Interface edits in a minibinder directed at a bacterial CBS domain-containing protein

The target was a bacterial CBS domain-containing protein, represented by this sequence: MTDLVRVTDVMTHSIHKIARTATVQDAIDMMRGHTTGSLAVERRDKNDEYGLISVSDIAAKVMAEDRSPDRVNVYEVMSKPVITVHGDMDIRYAMRLLTKFHVSRAMVLDEKREPMGIVTLRDMVFRPYEV

The starting minibinder had this sequence: DEEEKENKRVAKIKKKLQKYLEKGDDKKFYKLVAKEYKKSKSNSRDFIIRILSFAFSRAKPGFVEKFLNSN

Predicted starting complex, target first:
């Protein structure tokens, strides 16, 4: 029998928010303080979309380019748009969606359309065998 | 500029999708998402991601499966 595994069953159940105008240094400090590799980037208003800043964004767009993290704002290097999904989605379809668009992670929104977590291809590949 | 034009196109489509959700018109909701997806030659990758992310995070259960199996 094949059991349904949903995004919420394997995702990281928390995500911290950072202001668009915070520095990349602020993002690094927050990631270190919360032991996380990703932060949600605040919307400009309710009609806007959340962004995502990750360790890979910082590595590729700031540090590899020899830019100073304290002189770069998060909005300049964040990933946006970000694939977003429901927590109830079957991980097989979530993986298909992520691979179709060549991304490794998606933001998970709650019923109020607020960020509730992050799910990655790694989460989905490894977690089913641990349950 | 071109980014502002894309933002307005996205906002217009999101407004229609939200209206269909509120009315429970699943058929028109699906058709609009599929129509914009099939315009991938005309629409940028980022535009398509914005529309799909809006739809997939808000749609009723089963929408994603139906959409991905058909497209």
């Amino acid at each position: 029998m094949t059991d349904l595994v949903r995004v919420t069953d394997v995702m990281t159940h928390s995500i911290h928010k950072i202001a668009r105008t915070a520095t990349v240094q602020d993002a690094i400090d927050m990631m270190r303080g919360h032991t996380t590799g990703s932060l949600a980037v605040e919307r400009r208003d309710k009609n806007d979309e959340y962004g995502l800043i990750s360790v890979s964004d910082i590595a590729a767009k700031v540090m590899a380019e020899d830019r100073s993290p304290d002189r770069v704002n998060v909005y300049e290097v964040m990933s946006k748009p970000v694939i977003t999904v429901h927590g109830d989605m079957d991980i097989r379809y979530a993986m298909r969606l992520l691979t179709k668009f060549h991304v490794s992670r998606a933001m998970v929104l709650d019923e109020k359309r607020e960020p509730m977590g992050i799910v990655t291809l790694r989460d989905m590949v490894f977690r089913p065998y641990e349950v | 500029d071109e980014e502002e034009k894309e933002n307005k196109r996205v906002a217009k489509i999101k407004k229609k999708l939200q209206k269909y959700l509120e009315k429970g018109d699943d058929k028109k909701f699906y058709k609009l998402v599929a129509k914009e997806y099939k315009k991938s030659k005309s629409n940028s990758r980022d535009f398509i991601i914005r529309i799909l992310s809006f739809a997939f995070s808000r749609a009723k259960p089963g929408f994603v499966e139906k959409f991905l199996n058909s497209n």

All structures and effects on binding described here were computed, and none was measured.

(1) The first design carried the edit E65Q, and in the prediction it looked like neither a better nor a worse binder than the starting sequence. Glu65, in the binder's fourth helix, lay against target Tyr93, and glutamine did the same. The negative charge therefore seemed to add little to this contact. The starting sequence remained the running best.

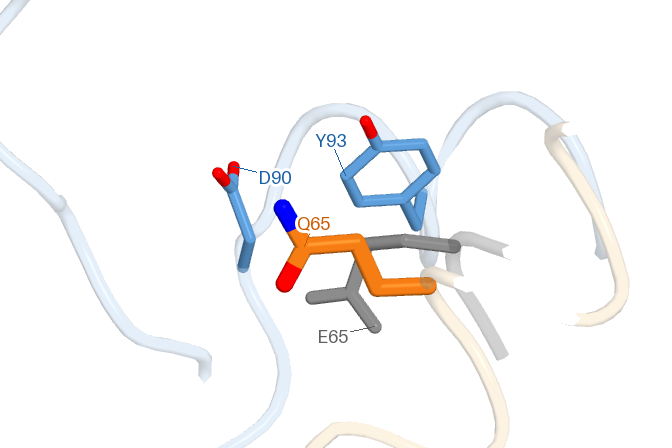
The E65Q edit beside target Asp90 and Tyr93, with the old side chain in gray, the new one in orange and target residues in blue. Dashes in these pictures mark polar contacts in a single prediction; the text goes by what most predictions agree on, which may be fewer bonds.

(2) Predicted affinity following F56W turned out essentially unchanged. In the binder's third helix, Phe56 had rested on the hydrophobic side chains of target Met89 and Leu97. Tryptophan kept Leu97, gave up Met89 and formed a backbone hydrogen bond to target His86. Elsewhere, binder Lys14 bonded to the backbone of target Asn47, and binder Ser57 met target Arg113. These exchanges brought no evident net benefit, and phenylalanine was retained.

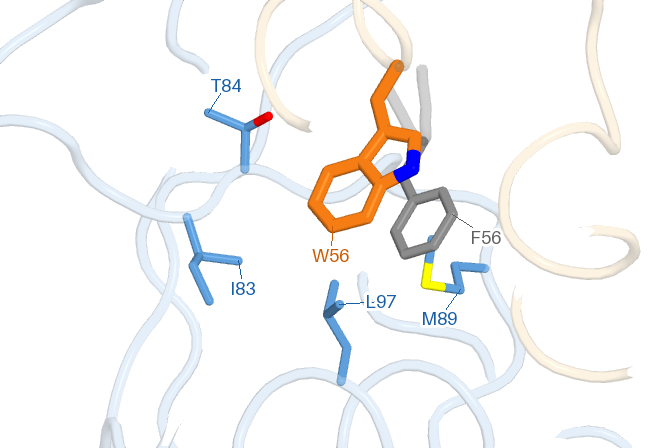
The F56W edit with target Ile83, Thr84, Met89 and Leu97.

(3) Versus the running best, the L68F variant was predicted to be the stronger binder. Leu68 in the fourth helix had reached only target Tyr93, whereas phenylalanine also reached Arg96 and Leu97. The broad ring plausibly covered more nonpolar surface, enough to outweigh the loss of the hydrogen bonds from binder Asn69 to target Tyr93 and Arg96. This design became the running best.

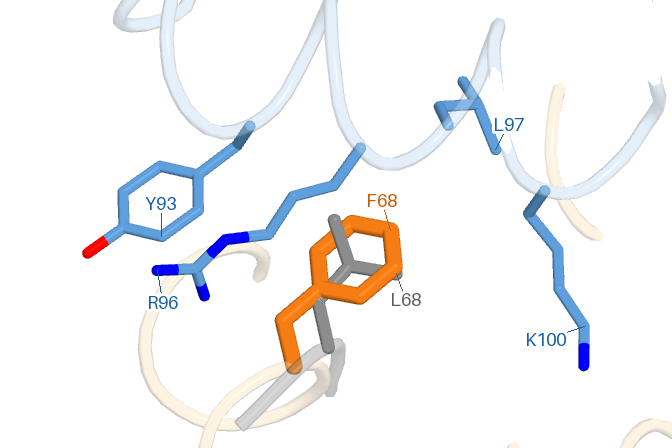
The L68F edit with target Tyr93, Arg96, Leu97 and Lys100.

(4) The variant combining R45F and F68L looked like a worse binder in the model. At position 45 in the third helix, phenylalanine still touched target Phe101 but could not reproduce arginine's hydrogen bond to its backbone. Leucine at 68 lost contact with target Leu97. Packing by binder Ile48, Phe56 and Val64 also diminished, although binder Tyr37 gained packing and Glu65 and Asn69 gained hydrogen bonds. Reversing the previous edit probably contributed, but the share due to R45F was unresolved. Neither edit was kept.

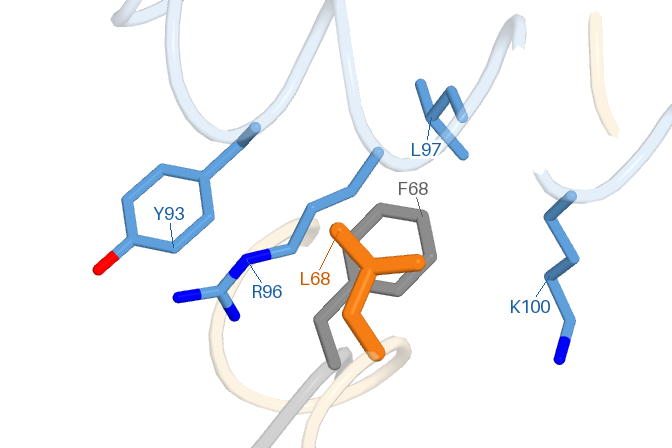
The F68L edit with target Tyr93, Arg96, Leu97 and Lys100.

(5) Computed affinity following E65W was about the same as that of the running best. Tryptophan preserved the packing against target Tyr93 and added a hydrogen bond to it. Neither the larger surface nor the new bond yielded a discernible advantage, which again suggested a permissive position. Glutamate stayed.

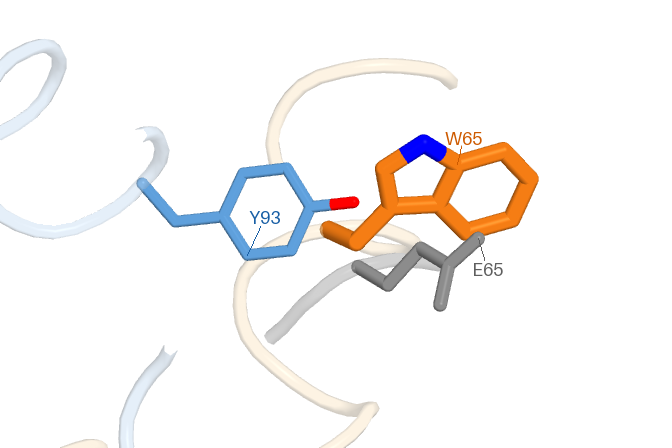
The E65W edit beside target Tyr93.

(6) Against the running best, the design with I49M and R50H was expected to be the weaker binder. Both edits lay in the third helix. Methionine met the same target residues as isoleucine, namely Pro81, Ile83 and Phe101. Histidine, shorter than arginine and mostly uncharged, kept target Pro81 but lost both the packing and the salt bridge with target Glu49. Binder Ser53 and Phe56 also lost packing against target Thr84 and Met89, respectively. The broken ion pair was a plausible cause, though it was not isolated, and both edits were dropped.

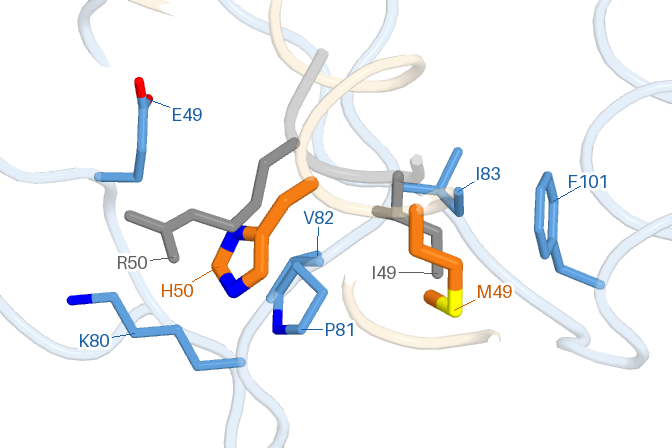
The I49M and R50H edits with target Glu49, Pro81, Ile83 and Phe101.

(7) The variant pairing V64F with F68Q appeared, as modelled, to bind neither better nor worse than the running best. At position 64 in the fourth helix, phenylalanine kept target Met89 and exchanged Tyr93 for His86. Glutamine at 68 held target Tyr93 but no longer reached Arg96 or Leu97, while binder Ser57 gained a backbone hydrogen bond to target Arg113. The new contacts may have compensated for removing the ring at 68. The running best was unchanged.

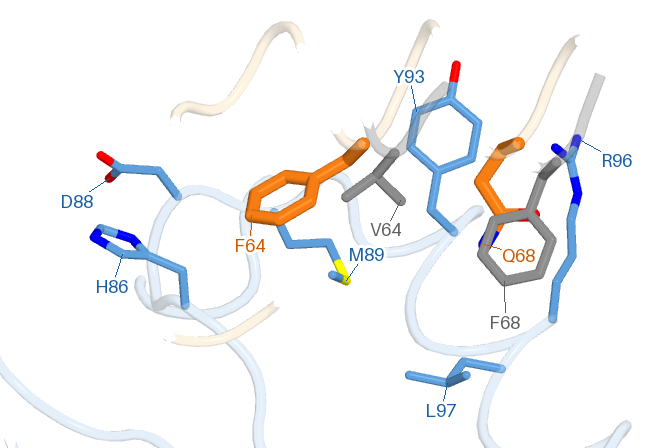
The V64F and F68Q edits with target His86, Met89, Tyr93, Arg96 and Leu97.

(8) Predicted affinity following R45P turned out lower. Binder Arg45 had both lain against target Phe101 and donated a hydrogen bond to its backbone, whereas proline only grazed that residue. Proline has a short, closed side chain with no donor, and it also restricts the backbone. The lost hold on Phe101 was the simplest explanation, and arginine was retained.

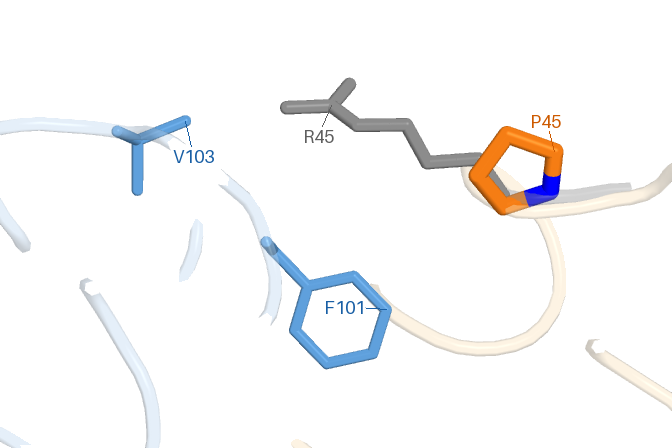
The R45P edit with target Phe101 and Val103.

(9) Relative to the running best, the variant with E3D and I49V was predicted to be the weaker binder. Glu3 in the first helix had only brushed target Arg44, and aspartate made no lasting contact. Valine at 49 still touched target Pro81, Ile83 and Phe101, so the contacts did not clearly explain the decline. Being one carbon smaller, valine may have filled this hydrophobic patch less snugly, although an effect of E3D could not be excluded. Both edits were discarded.

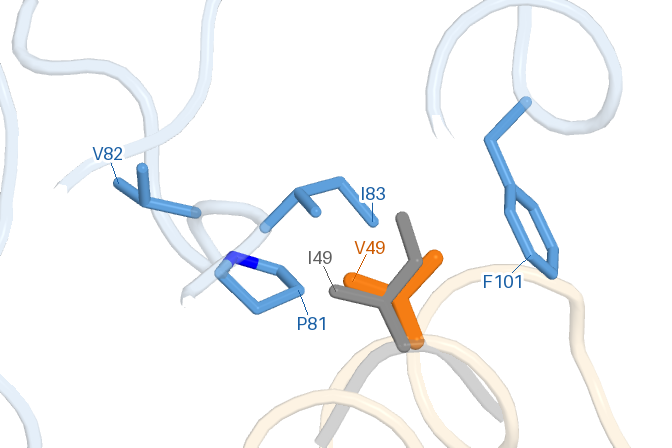
The I49V edit with target Pro81, Val82, Ile83 and Phe101.

(10) The design carrying F56Y and E65S looked like a poorer binder in the prediction. Its contact partners were unchanged, with Tyr56 on target Met89 and Leu97 and Ser65 on target Tyr93. Because position 65 had tolerated other residues, one reasonable inference was that the tyrosine hydroxyl was costly in nonpolar surroundings. Serine, however, is small and less favorable in a helix, and it was not tested alone. Neither edit was adopted.

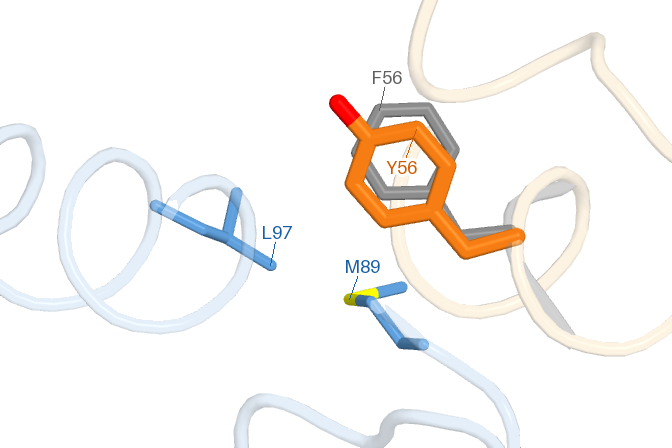
The F56Y edit with target Met89 and Leu97.

(11) Modelled affinity after I48R showed no real change. Ile48 in the third helix had leaned on target Phe101, and arginine maintained the contact, perhaps through the aliphatic part of its side chain. A strictly hydrophobic residue thus seemed unnecessary here, but the running best kept its isoleucine.

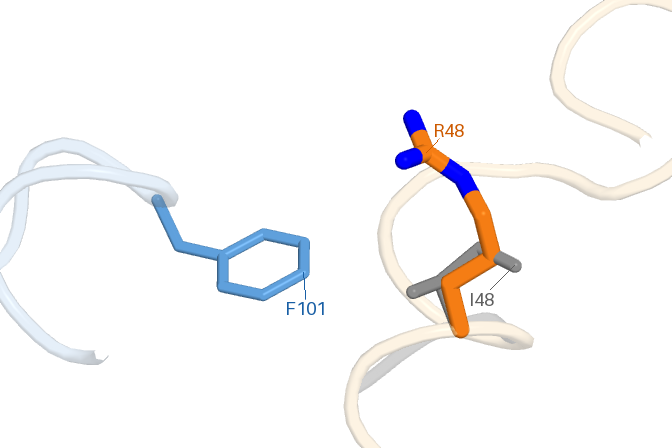
The I48R edit beside target Phe101.

(12) Versus the running best, the variant with E3L and F68V was computed to be the weaker binder. Leucine at 3 lost the marginal contact with target Arg44. Valine at 68 touched target Tyr93 and Arg96 but fell short of Leu97. Binder Asn69 gained packing on Tyr93, yet binder Arg45, Phe56 and Val64 lost theirs on target Phe101, Met89 and Tyr93, respectively. The small, branched residue at 68 was the likelier cause, though the pairing left this unproven. The design was set aside.

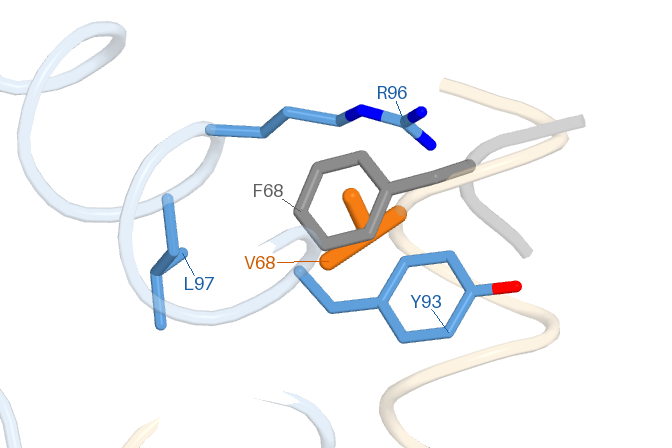
The F68V edit with target Tyr93, Arg96 and Leu97.

(13) The V64A variant looked like a far better binder in the model than the running best. Alanine touched target Met89 and Tyr93 just as valine had, so the contacts alone did not account for the large gain. Alanine favors helices more than valine does, and its smaller size may have let the fourth helix settle more comfortably against the target. This design, carrying V64A and L68F, became the running best.

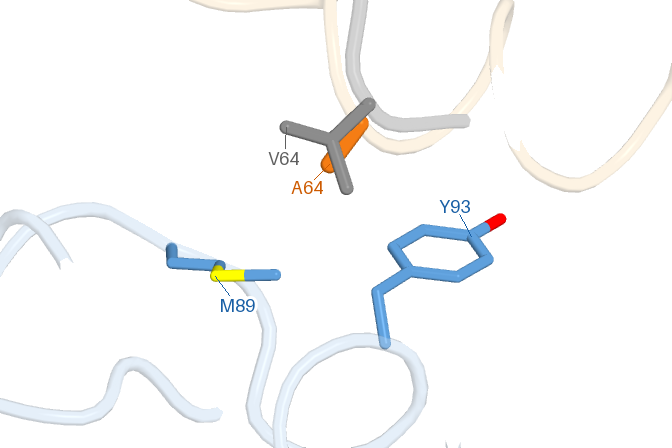
The V64A edit with target Met89 and Tyr93.

(14) Expected affinity following F56T came out lower. Threonine preserved the contact with target Met89 and the backbone-to-backbone hydrogen bond that Phe56 now made with target His86, and it added a bond to the backbone of target Thr84. It no longer reached target Leu97, which binder Leu52 touched instead. An extra polar bond apparently could not replace the aromatic ring across this hydrophobic surface, and Phe56 stayed.

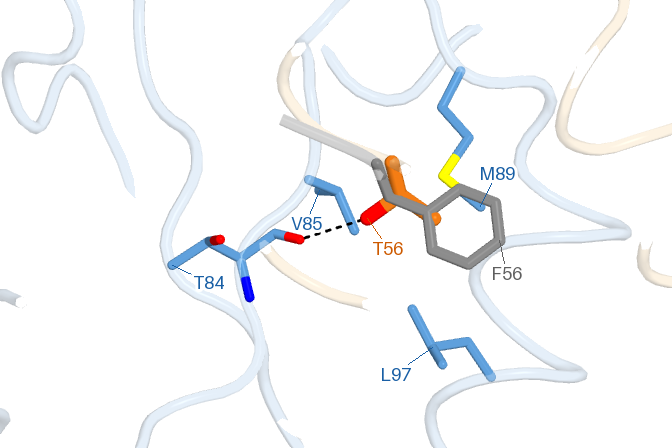
The F56T edit with target Thr84, Val85, Met89 and Leu97.

(15) When E65Q was applied to the current running best, the variant was predicted to be an equally good binder. Glutamine, like glutamate, rested against target Tyr93. The nearby edits at binder positions 64 and 68 had apparently not made the charge matter, and the edit was not carried forward.

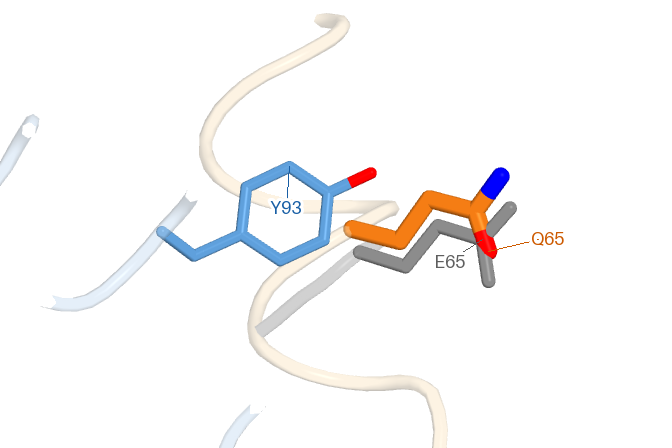
The E65Q edit beside target Tyr93.

(16) The variant combining E22D and Y37D looked like a better binder in the prediction. Position 22 in the first helix had no stable target contact with either residue. In the second helix, Tyr37 had touched and hydrogen-bonded to target Lys100, and aspartate replaced those interactions with a salt bridge. Binder Leu52 also came against Lys100, and binder Asn69 recovered its hydrogen bonds to target Tyr93 and Arg96. Charge pairing offered the most direct explanation, although neither edit was examined alone. Both entered the running best.

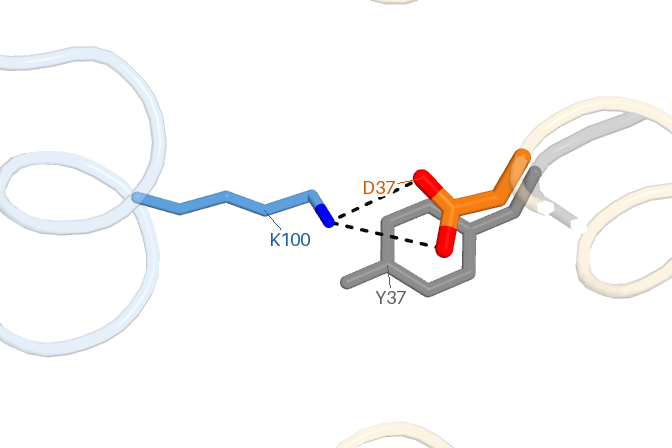
The Y37D edit beside target Lys100.

(17) Computed affinity following F63V turned out lower. Neither residue at this fourth-helix position made a persistent contact with the target, and the only change at the interface was a new contact between binder Leu52 and target Leu97. The contacts therefore left the result unexplained. Phe63 may have supported the binder's own fold, and it was retained.

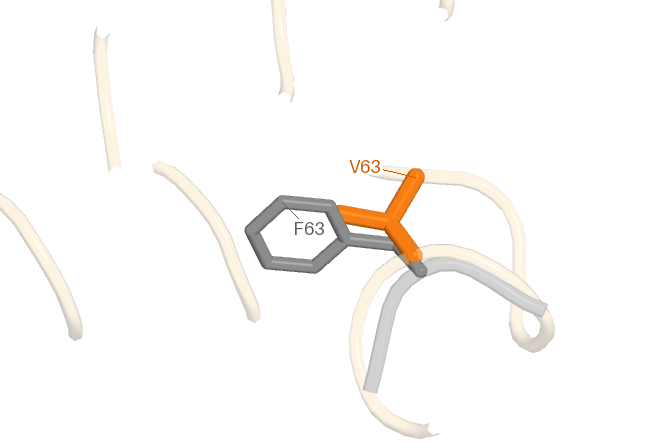
The F63V edit, with no target residue near enough to be drawn.

(18) Compared with the running best, the design with S57T and F68L was predicted to be the weaker binder. Threonine at 57 in the third helix kept serine's contacts with target Thr84, Val85 and Leu109, while leucine at 68 lost target Arg96. Backbone hydrogen bonds from binder Ser53 to target Thr84 and from binder Phe56 to target His86 disappeared, as did the contact of binder Leu52 with target Lys100, although binder Asn69 gained packing on target Tyr93. Leucine had fared less well than phenylalanine before, but the branched threonine might also have disturbed the neighboring bonds. Neither edit was kept.

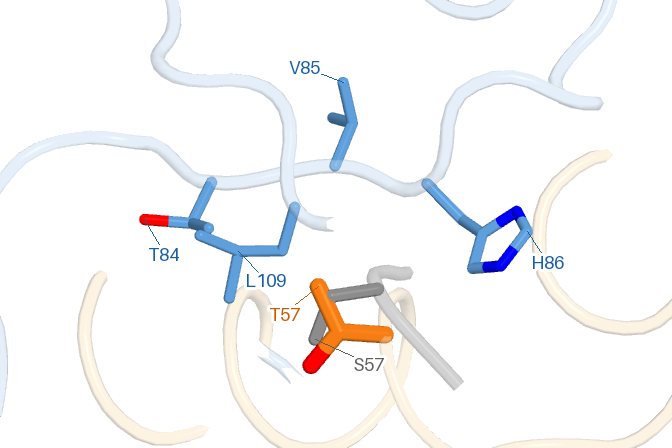
The S57T edit with target Thr84, Val85, His86 and Leu109.

The best design overall was the sixteenth, which carried E22D, Y37D, V64A and L68F. It was predicted to bind far better than the starting design, and its interface was modelled with confidence.

Its sequence was: DEEEKENKRVAKIKKKLQKYLDKGDDKKFYKLVAKEDKKSKSNSRDFIIRILSFAFSRAKPGFAEKFFNSN

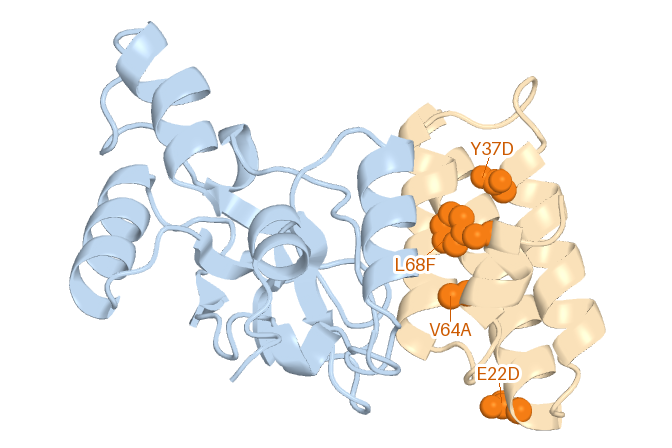
The whole final complex, with the target in pale blue, the binder in pale orange and the side chains that differ from the start as orange spheres.

Taken together, the predictions favored an interface carried by the binder's third and fourth helices. They preferred phenylalanine at 68, spanning target Tyr93, Arg96 and Leu97, together with a small alanine at 64. Position 56 suited a large, mainly nonpolar aromatic residue near target Met89 and Leu97, and isoleucine remained the best-supported choice at 49, against target Pro81, Ile83 and Phe101. Around this hydrophobic center, the favored design paired binder Lys14 and Arg50 with target Glu49, and binder Asp37 with target Lys100. It also engaged the target backbone, through binder Arg45 at Phe101 and binder Ser53 at Val82 and Thr84.

The predictions argued against proline at 45, threonine at 56 and valine at 63, even though position 63 lay outside the interface. Leucine was inferior to phenylalanine at 68. Valine at 49 or 68, histidine at 50 and tyrosine at 56 were also suspect, with the caution that each appeared only alongside another edit. Positions 48 and 65 accepted the single edits tried there without benefit, and an added hydrogen bond did not by itself raise predicted affinity.